# Fitting a minibinder to an IrrE-like domain

How can a small protein grip a surface where greasy aromatic rings lie beside charged side chains? That is the problem posed by this IrrE N-terminal-like domain-containing protein from an unclassified Armatimonadota bacterium. Every structure and binding outcome here is computed, and none was measured.

Target sequence: MVQAPARGRVIWKGARAERALRQVRDRPELPLTTFDPSEVLEQMRIERVPEVTAPVPCFIGDISPLACILYDDEGSGTVLIHSLLNDPQTPLAVMKLIATHELLHLVARPEIIEGKSVSHPPAFRELERERCPEKLEAWTWIWDELGWYLSIDSDNERTYVRRGWREIPRRVQA

Starting 66-residue binder: MKKLSPEELTKIALIAFNMSGIHVEEVPEYAKELLEFEGGPEDSVDEVVELVKKIKKSGKFKPLLS

In silico complex, binder last:
Amino acid sequence: MVQAPARGRVIWKGARAERALRQVRDRPELPLTTFDPSEVLEQMRIERVPEVTAPVPCFIGDISPLACILYDDEGSGTVLIHSLLNDPQTPLAVMKLIATHELLHLVARPEIIEGKSVSHPPAFRELERERCPEKLEAWTWIWDELGWYLSIDSDNERTYVRRGWREIPRRVQA
Amino acid sequence: MKKLSPEELTKIALIAFNMSGIHVEEVPEYAKELLEFEGGPEDSVDEVVELVKKIKKSGKFKPLLS
Repeated sequence: MVQAPARGRVIWKGARAERALRQVRDRPELPLTTFDPSEVLEQMRIERVPEVTAPVPCFIGDISPLACILYDDEGSGTVLIHSLLNDPQTPLAVMKLIATHELLHLVARPEIIEGKSVSHPPAFRELERERCPEKLEAWTWIWDELGWYLSIDSDNERTYVRRGWREIPRRVQA
Repeated sequence: MKKLSPEELTKIALIAFNMSGIHVEEVPEYAKELLEFEGGPEDSVDEVVELVKKIKKSGKFKPLLS
């Protein structure tokens, strides 16, 4: 297990995260997007985050955050994408943001600052600003179109999908 | 000068907060970009920043969207 200070939103945070990974990996959803999330993730690895030298698996499922990466024992990880994003209307820009963001967690790890785990330390944020031009377009779309399903947990630096989200109808385009 | 509704300001705050990685010190820069992008008044940046501080202080925030 990790001997360094505790990591922010990563895998060792308990049985809940491990159970979610097992469920999603065992029964992944098929992509309904206009792109293949695994292909976009590999493209972003090669083009933007070449420090990550091996392909990173990607699965879609009912997790809690909008997306996350769960570290493995080998120092790499697995990217999980919430089912909410598994929709033909999800823009490529959103997947590029997620892919770049989650891969950067493998380059700029969470830090302990003043006794608290910080998932997005300054080093991480600098890299994301440099390597992810889609942040404005992607986050604008996410809140414009998906805001009804979302909440923020600032203590854990995460945007979460509300429980019961499947019961909330998608908005019909006016 | 167009005044933004509370709902519009909240959305801009949520977007800026997410772009900042939930670090309030970077929010003014992103709020400015968002207000320029949306055509909103530049003097709303301070309102956006104060709203983000309230969101962060609450710990967990569910936006009230109609």

Every replacement is made in the binder, starting from the running best.

## Trial 1: N18E

Would N18E make the binder better? Probably not; it looks far worse. In helix 1, N18 rests on target W139 and hydrogen-bonds to T159. The longer, charged glutamate keeps the packing but loses the bond, and the binder shifts, suggesting a poor fit.

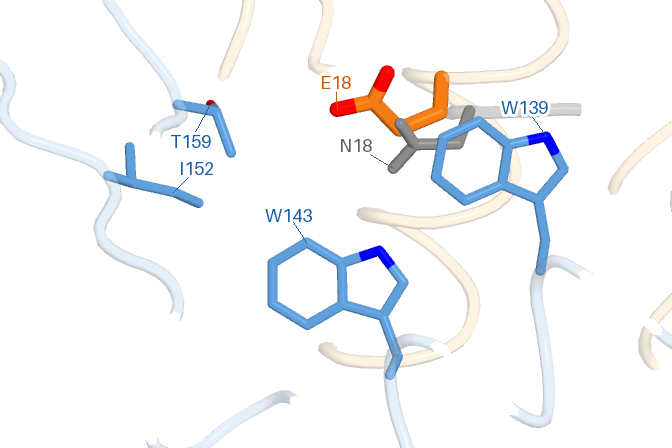
N18E beside target W139 and T159, with the old side chain gray, the new one orange and target residues blue. Only one of the repeated predictions is pictured each time, with dashes for its possible hydrogen bonds; some don't hold up in repeat predictions, and the text doesn't count them.

## Trial 2: N18V

Is N18V expected to keep, gain or lose binding? It is likely to lose a great deal. No reliable binding arrangement emerges, so new contacts cannot be read. Valine's branched shape and inability to replace asparagine's hydrogen bond may both matter.

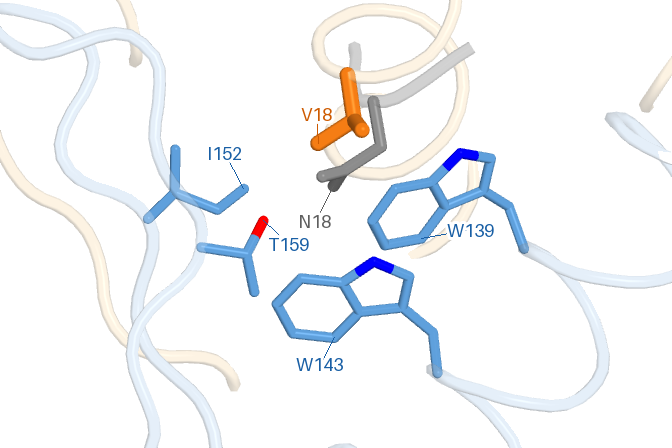
N18V near target W139 and T159.

## Trial 3: G21N

Is the G21N variant predicted to bind less well than the running best? No; better binding is expected. The loop glycine only grazes the target, whereas asparagine lies against target H120 and hydrogen-bonds to E128, plausibly anchoring the loop. Binder E26 also gains a salt bridge to target R129, and binder L65 a backbone hydrogen bond to target H101. G21N is carried forward.

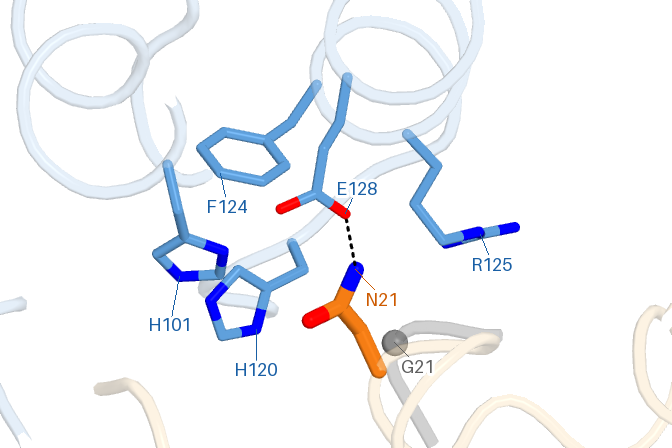
G21N near target H120 and E128.

## Trial 4: L64M

How does predicted binding shift with L64M? It hardly moves. In the binder's tail, L64 nestles among target L66, W139, W143, L150, T159 and Y160. Methionine, also hydrophobic, keeps most of these and the backbone bond to L66, losing W143 and T159. Leucine stays.

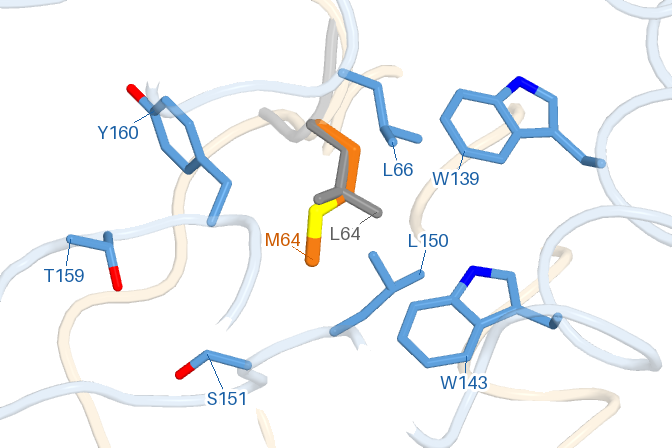
L64M among target L66, W139, L150 and Y160.

## Trial 5: M19R

Is M19R predicted to be deleterious? Yes, severely. M19, in helix 1, lies against target K135, L136 and W139. Arginine retains the last two but loses both packing and a backbone hydrogen bond with K135, while binder L34 leaves target L136. A positive charge probably suits neither the greasy patch nor the neighboring lysine.

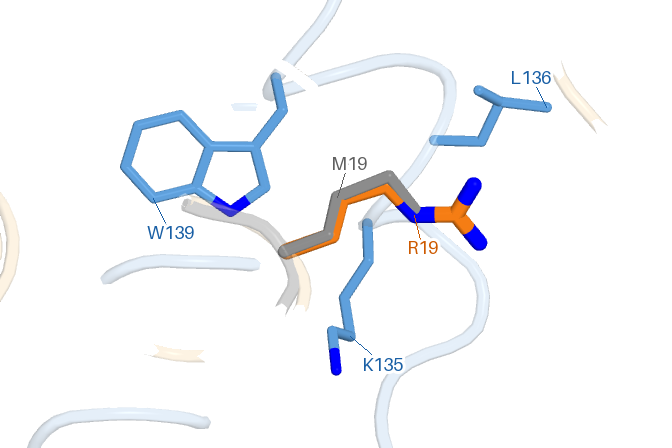
M19R beside target K135, L136 and W139.

## Trial 6: L64E

Would L64E improve the binder? Probably not; it looks about unchanged. Glutamate makes no lasting target contact, abandoning leucine's hydrophobic pocket. The binder shifts: its L65 leaves target L97 and I98, while its F17, N18 and I22 engage target I152, T159 and S154, respectively. That alternative fit may compensate. The replacement is not kept.

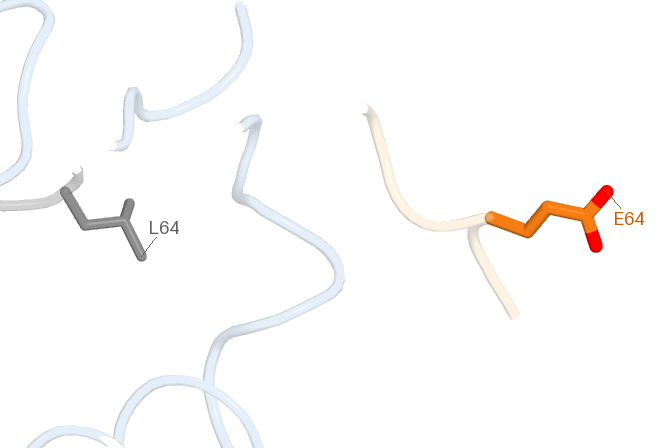
L64E with the old binder laid onto the new pose and no target residue close enough to draw.

## Trial 7: K11V

Is K11V expected to keep, gain or lose binding? A large loss is likely. K11, in helix 1, packs against target D144 and forms a salt bridge with it. Short, neutral valine cannot supply that charge pair, which may explain why no dependable complex is predicted.

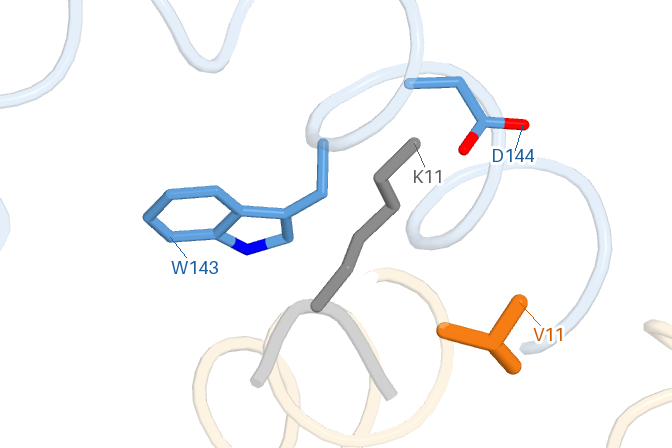
K11V laid onto the earlier design's pose, near target W143 and D144.

## Trial 8: I15Y and E26H

Is weaker binding expected from I15Y with E26H? Yes, it is predicted to be much weaker. In helix 1, I15 fits against target W139, T140 and W143; the bulkier tyrosine meets W143 and L150 instead. In helix 2, histidine still touches and hydrogen-bonds to target R125 but forfeits glutamate's salt bridges to R125 and R129. Either replacement could be responsible.

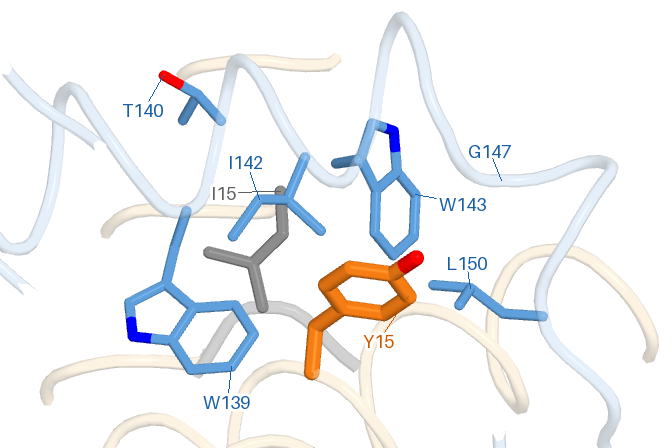
I15Y among target W139, T140, W143 and L150.

## Trial 9: E33D

Does predicted binding shift with E33D? Not appreciably. E33, in helix 2, leans on target L136, which the shorter aspartate scarcely reaches. That contact seems dispensable, and the running best stands.

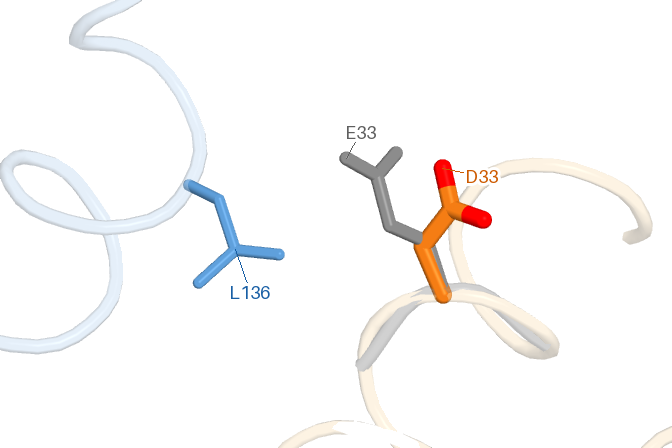
E33D near target L136.

## Trial 10: N21D and L65I

Are N21D and L65I together predicted to be deleterious? Yes, strongly. Aspartate hydrogen-bonds to target H120 but loses asparagine's bond to E128, a fellow acid that may repel it. In the tail, isoleucine preserves leucine's contacts with target L97, I98, H101 and W139. This casts suspicion on N21D, though neither replacement is tested alone.

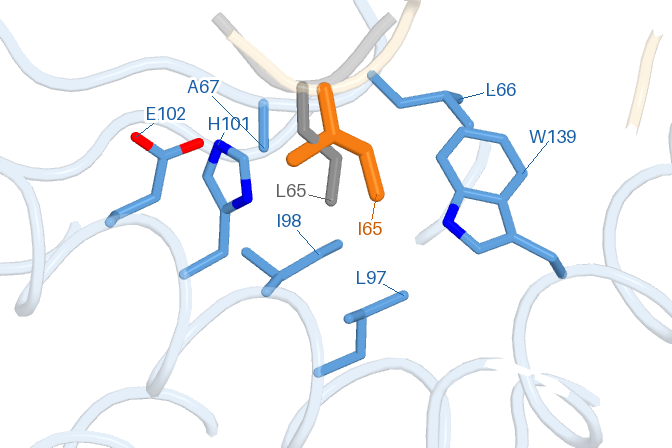
L65I among target L97, I98, H101 and W139.

## Trial 11: L34V and K60R

Would L34V with K60R make the binder better? Probably, yes. In helix 2, the smaller valine maintains leucine's contact with target L136. In the tail, K60 only brushes target R158, whereas R60 makes a backbone hydrogen bond with it. Binder Y30 also gains contacts with target R129 and K135, and binder F37 with target T140, suggesting that helix 2 settles more snugly. Credit cannot be divided, and both are carried forward.

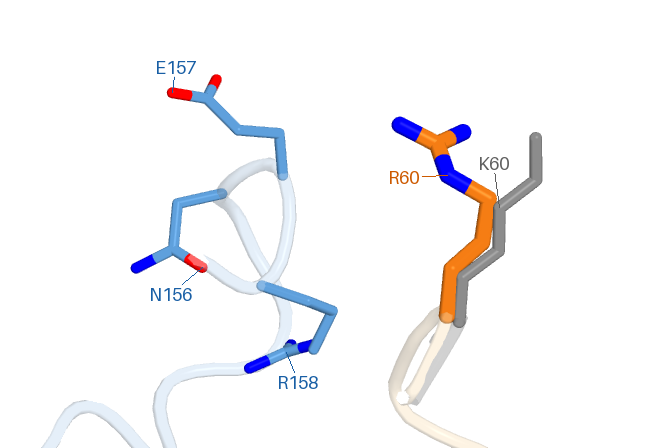
K60R near target E157 and R158.

## Trial 12: N18D and K62R

Is N18D with K62R expected to keep, gain or lose binding? It is likely to keep it. N18 now rests on target W139 and W143; aspartate, similar in size, stays on W139 and hydrogen-bonds to W143. In the tail, K62R trades packing on target Y160 for R158, approaching the like charges of target R16 and R158. Neither is kept.

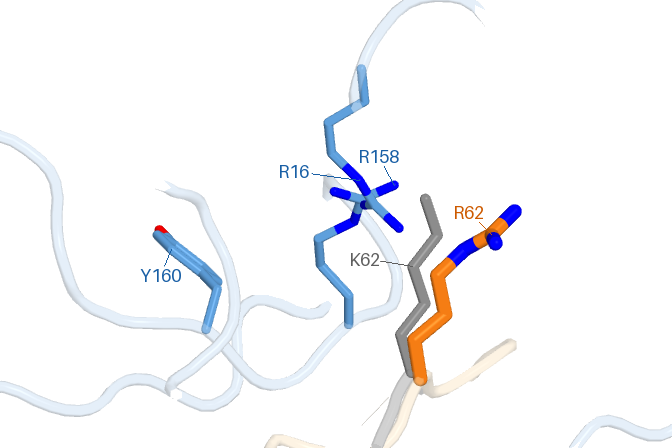
K62R near target R16, R158 and Y160.

## Trial 13: K62R

Is the variant with K62R alone predicted to bind less well? No, comparable binding is expected. Arginine again leaves target Y160 for R158, where packing may offset repulsion. This suggests that the previous pair hid no large opposing effects. Lysine stays.

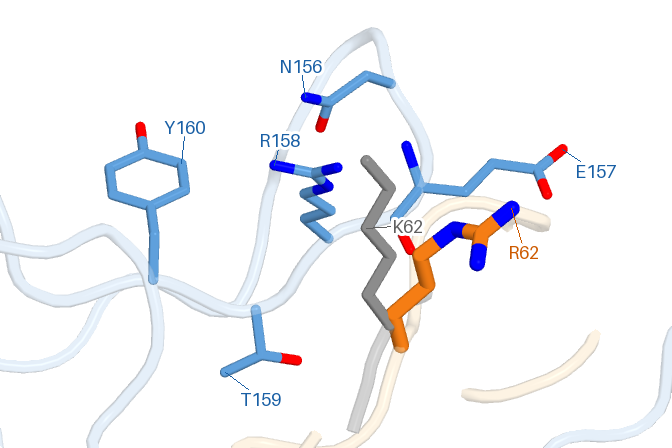
K62R near target R158 and Y160.

## Trial 14: N18D and S66A

How does predicted binding shift with N18D and S66A? It stays about level. Aspartate again hydrogen-bonds to target W143. At the binder's end, alanine preserves serine's packing on target P65 and C68 and its backbone bonds to A67 and H105, so the hydroxyl seems unnecessary. Neither is kept.

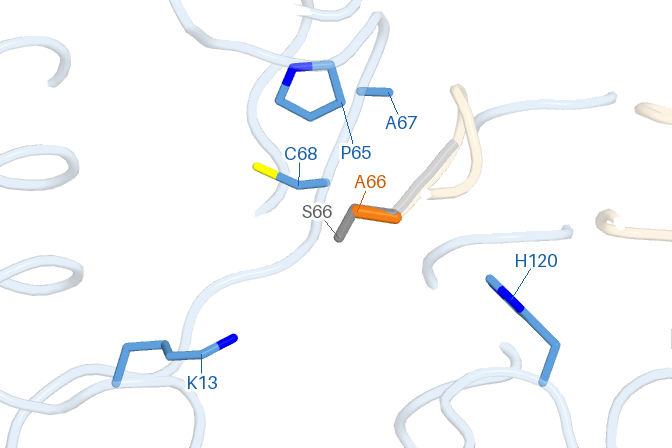
S66A beside target P65, A67 and C68.

## Trial 15: L14F

Is L14F predicted to be deleterious? No, it appears neutral. In helix 1, L14 contacts target W143 and I152. Phenylalanine keeps W143, loses I152 and reaches W139, I142 and L150, while binder L64 loses target W143. The larger ring seems to redistribute packing without improving it, and leucine stays.

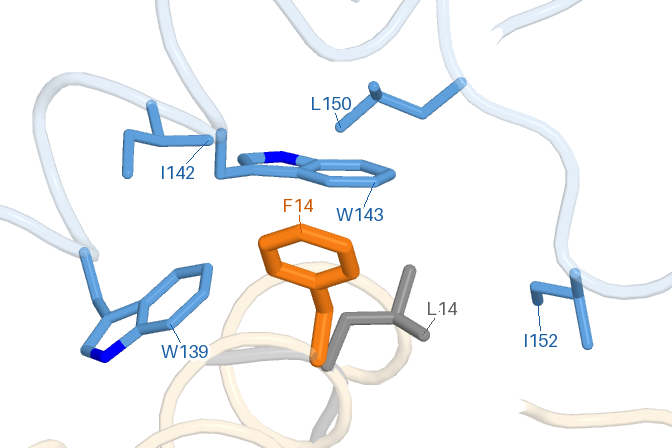
L14F among target W139, I142, W143, L150 and I152.

## Trial 16: N18H and H23K

Would N18H with H23K improve the binder? Probably not; it looks far worse. H18 adds packing on target I152 and hydrogen bonds to W143 and T159, but the binder shifts. In the loop, lysine loses H23's hydrogen bonds to target R125 and the H120 backbone, and sits near R125's positive charge, although it pairs with E157. Bulk at 18 or repulsion at 23 could be responsible.

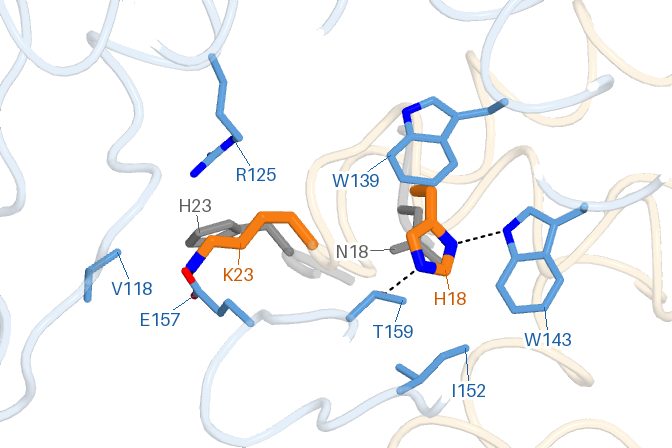
N18H and H23K near target R125, W139, W143, E157 and T159.

## Trial 17: S66N

Is S66N expected to keep, gain or lose binding? It is likely to keep it. The terminal asparagine loses packing on target P65, retains C68 and the backbone bonds to A67 and H105, and adds one to H101. As with alanine, the backbone seems to do the work. Serine stays.

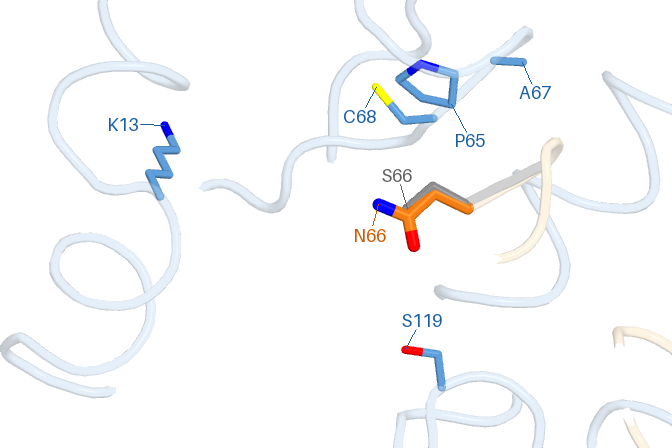
S66N beside target P65, A67 and C68.

## The resulting design

The overall best comes from trial 11 and carries G21N, L34V and K60R. It is predicted to bind far better than the start, with a confidently modelled interface.

Final sequence: MKKLSPEELTKIALIAFNMSNIHVEEVPEYAKEVLEFEGGPEDSVDEVVELVKKIKKSGRFKPLLS

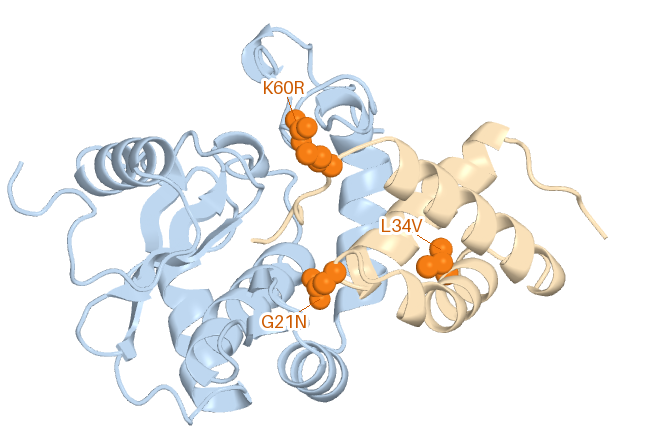
The final complex, with the target pale blue, the binder pale orange and side chains that differ from the start as orange spheres.

## What this target wants

On helix 1, the predictions favor a positive K11 facing target D144, and hydrophobic residues at 14, 15 and 19 against the patch around target L136, W139 and W143. Binder position 18 seems to need a small polar side chain: asparagine or aspartate serves, while glutamate and valine fare badly.

In the following loop, they favor N21 bonding to target E128, and H23 to target H120 and R125. Helix 2 presents acids at 25, 26 and 29 to target R125 and R129, with V34 and F37 covering target L136. The tail, carrying R60, adds backbone bonds and hydrophobic packing through L65, while binder positions 62, 64 and 66 tolerate the replacements tried.

The predictions argue against removing the charge at 11 or adding a positive one at 19. More tentatively, since these were tried only in pairs, they discourage a bulky ring at 15 or 18, an acid at 21, lysine at 23 and losing the acid at 26.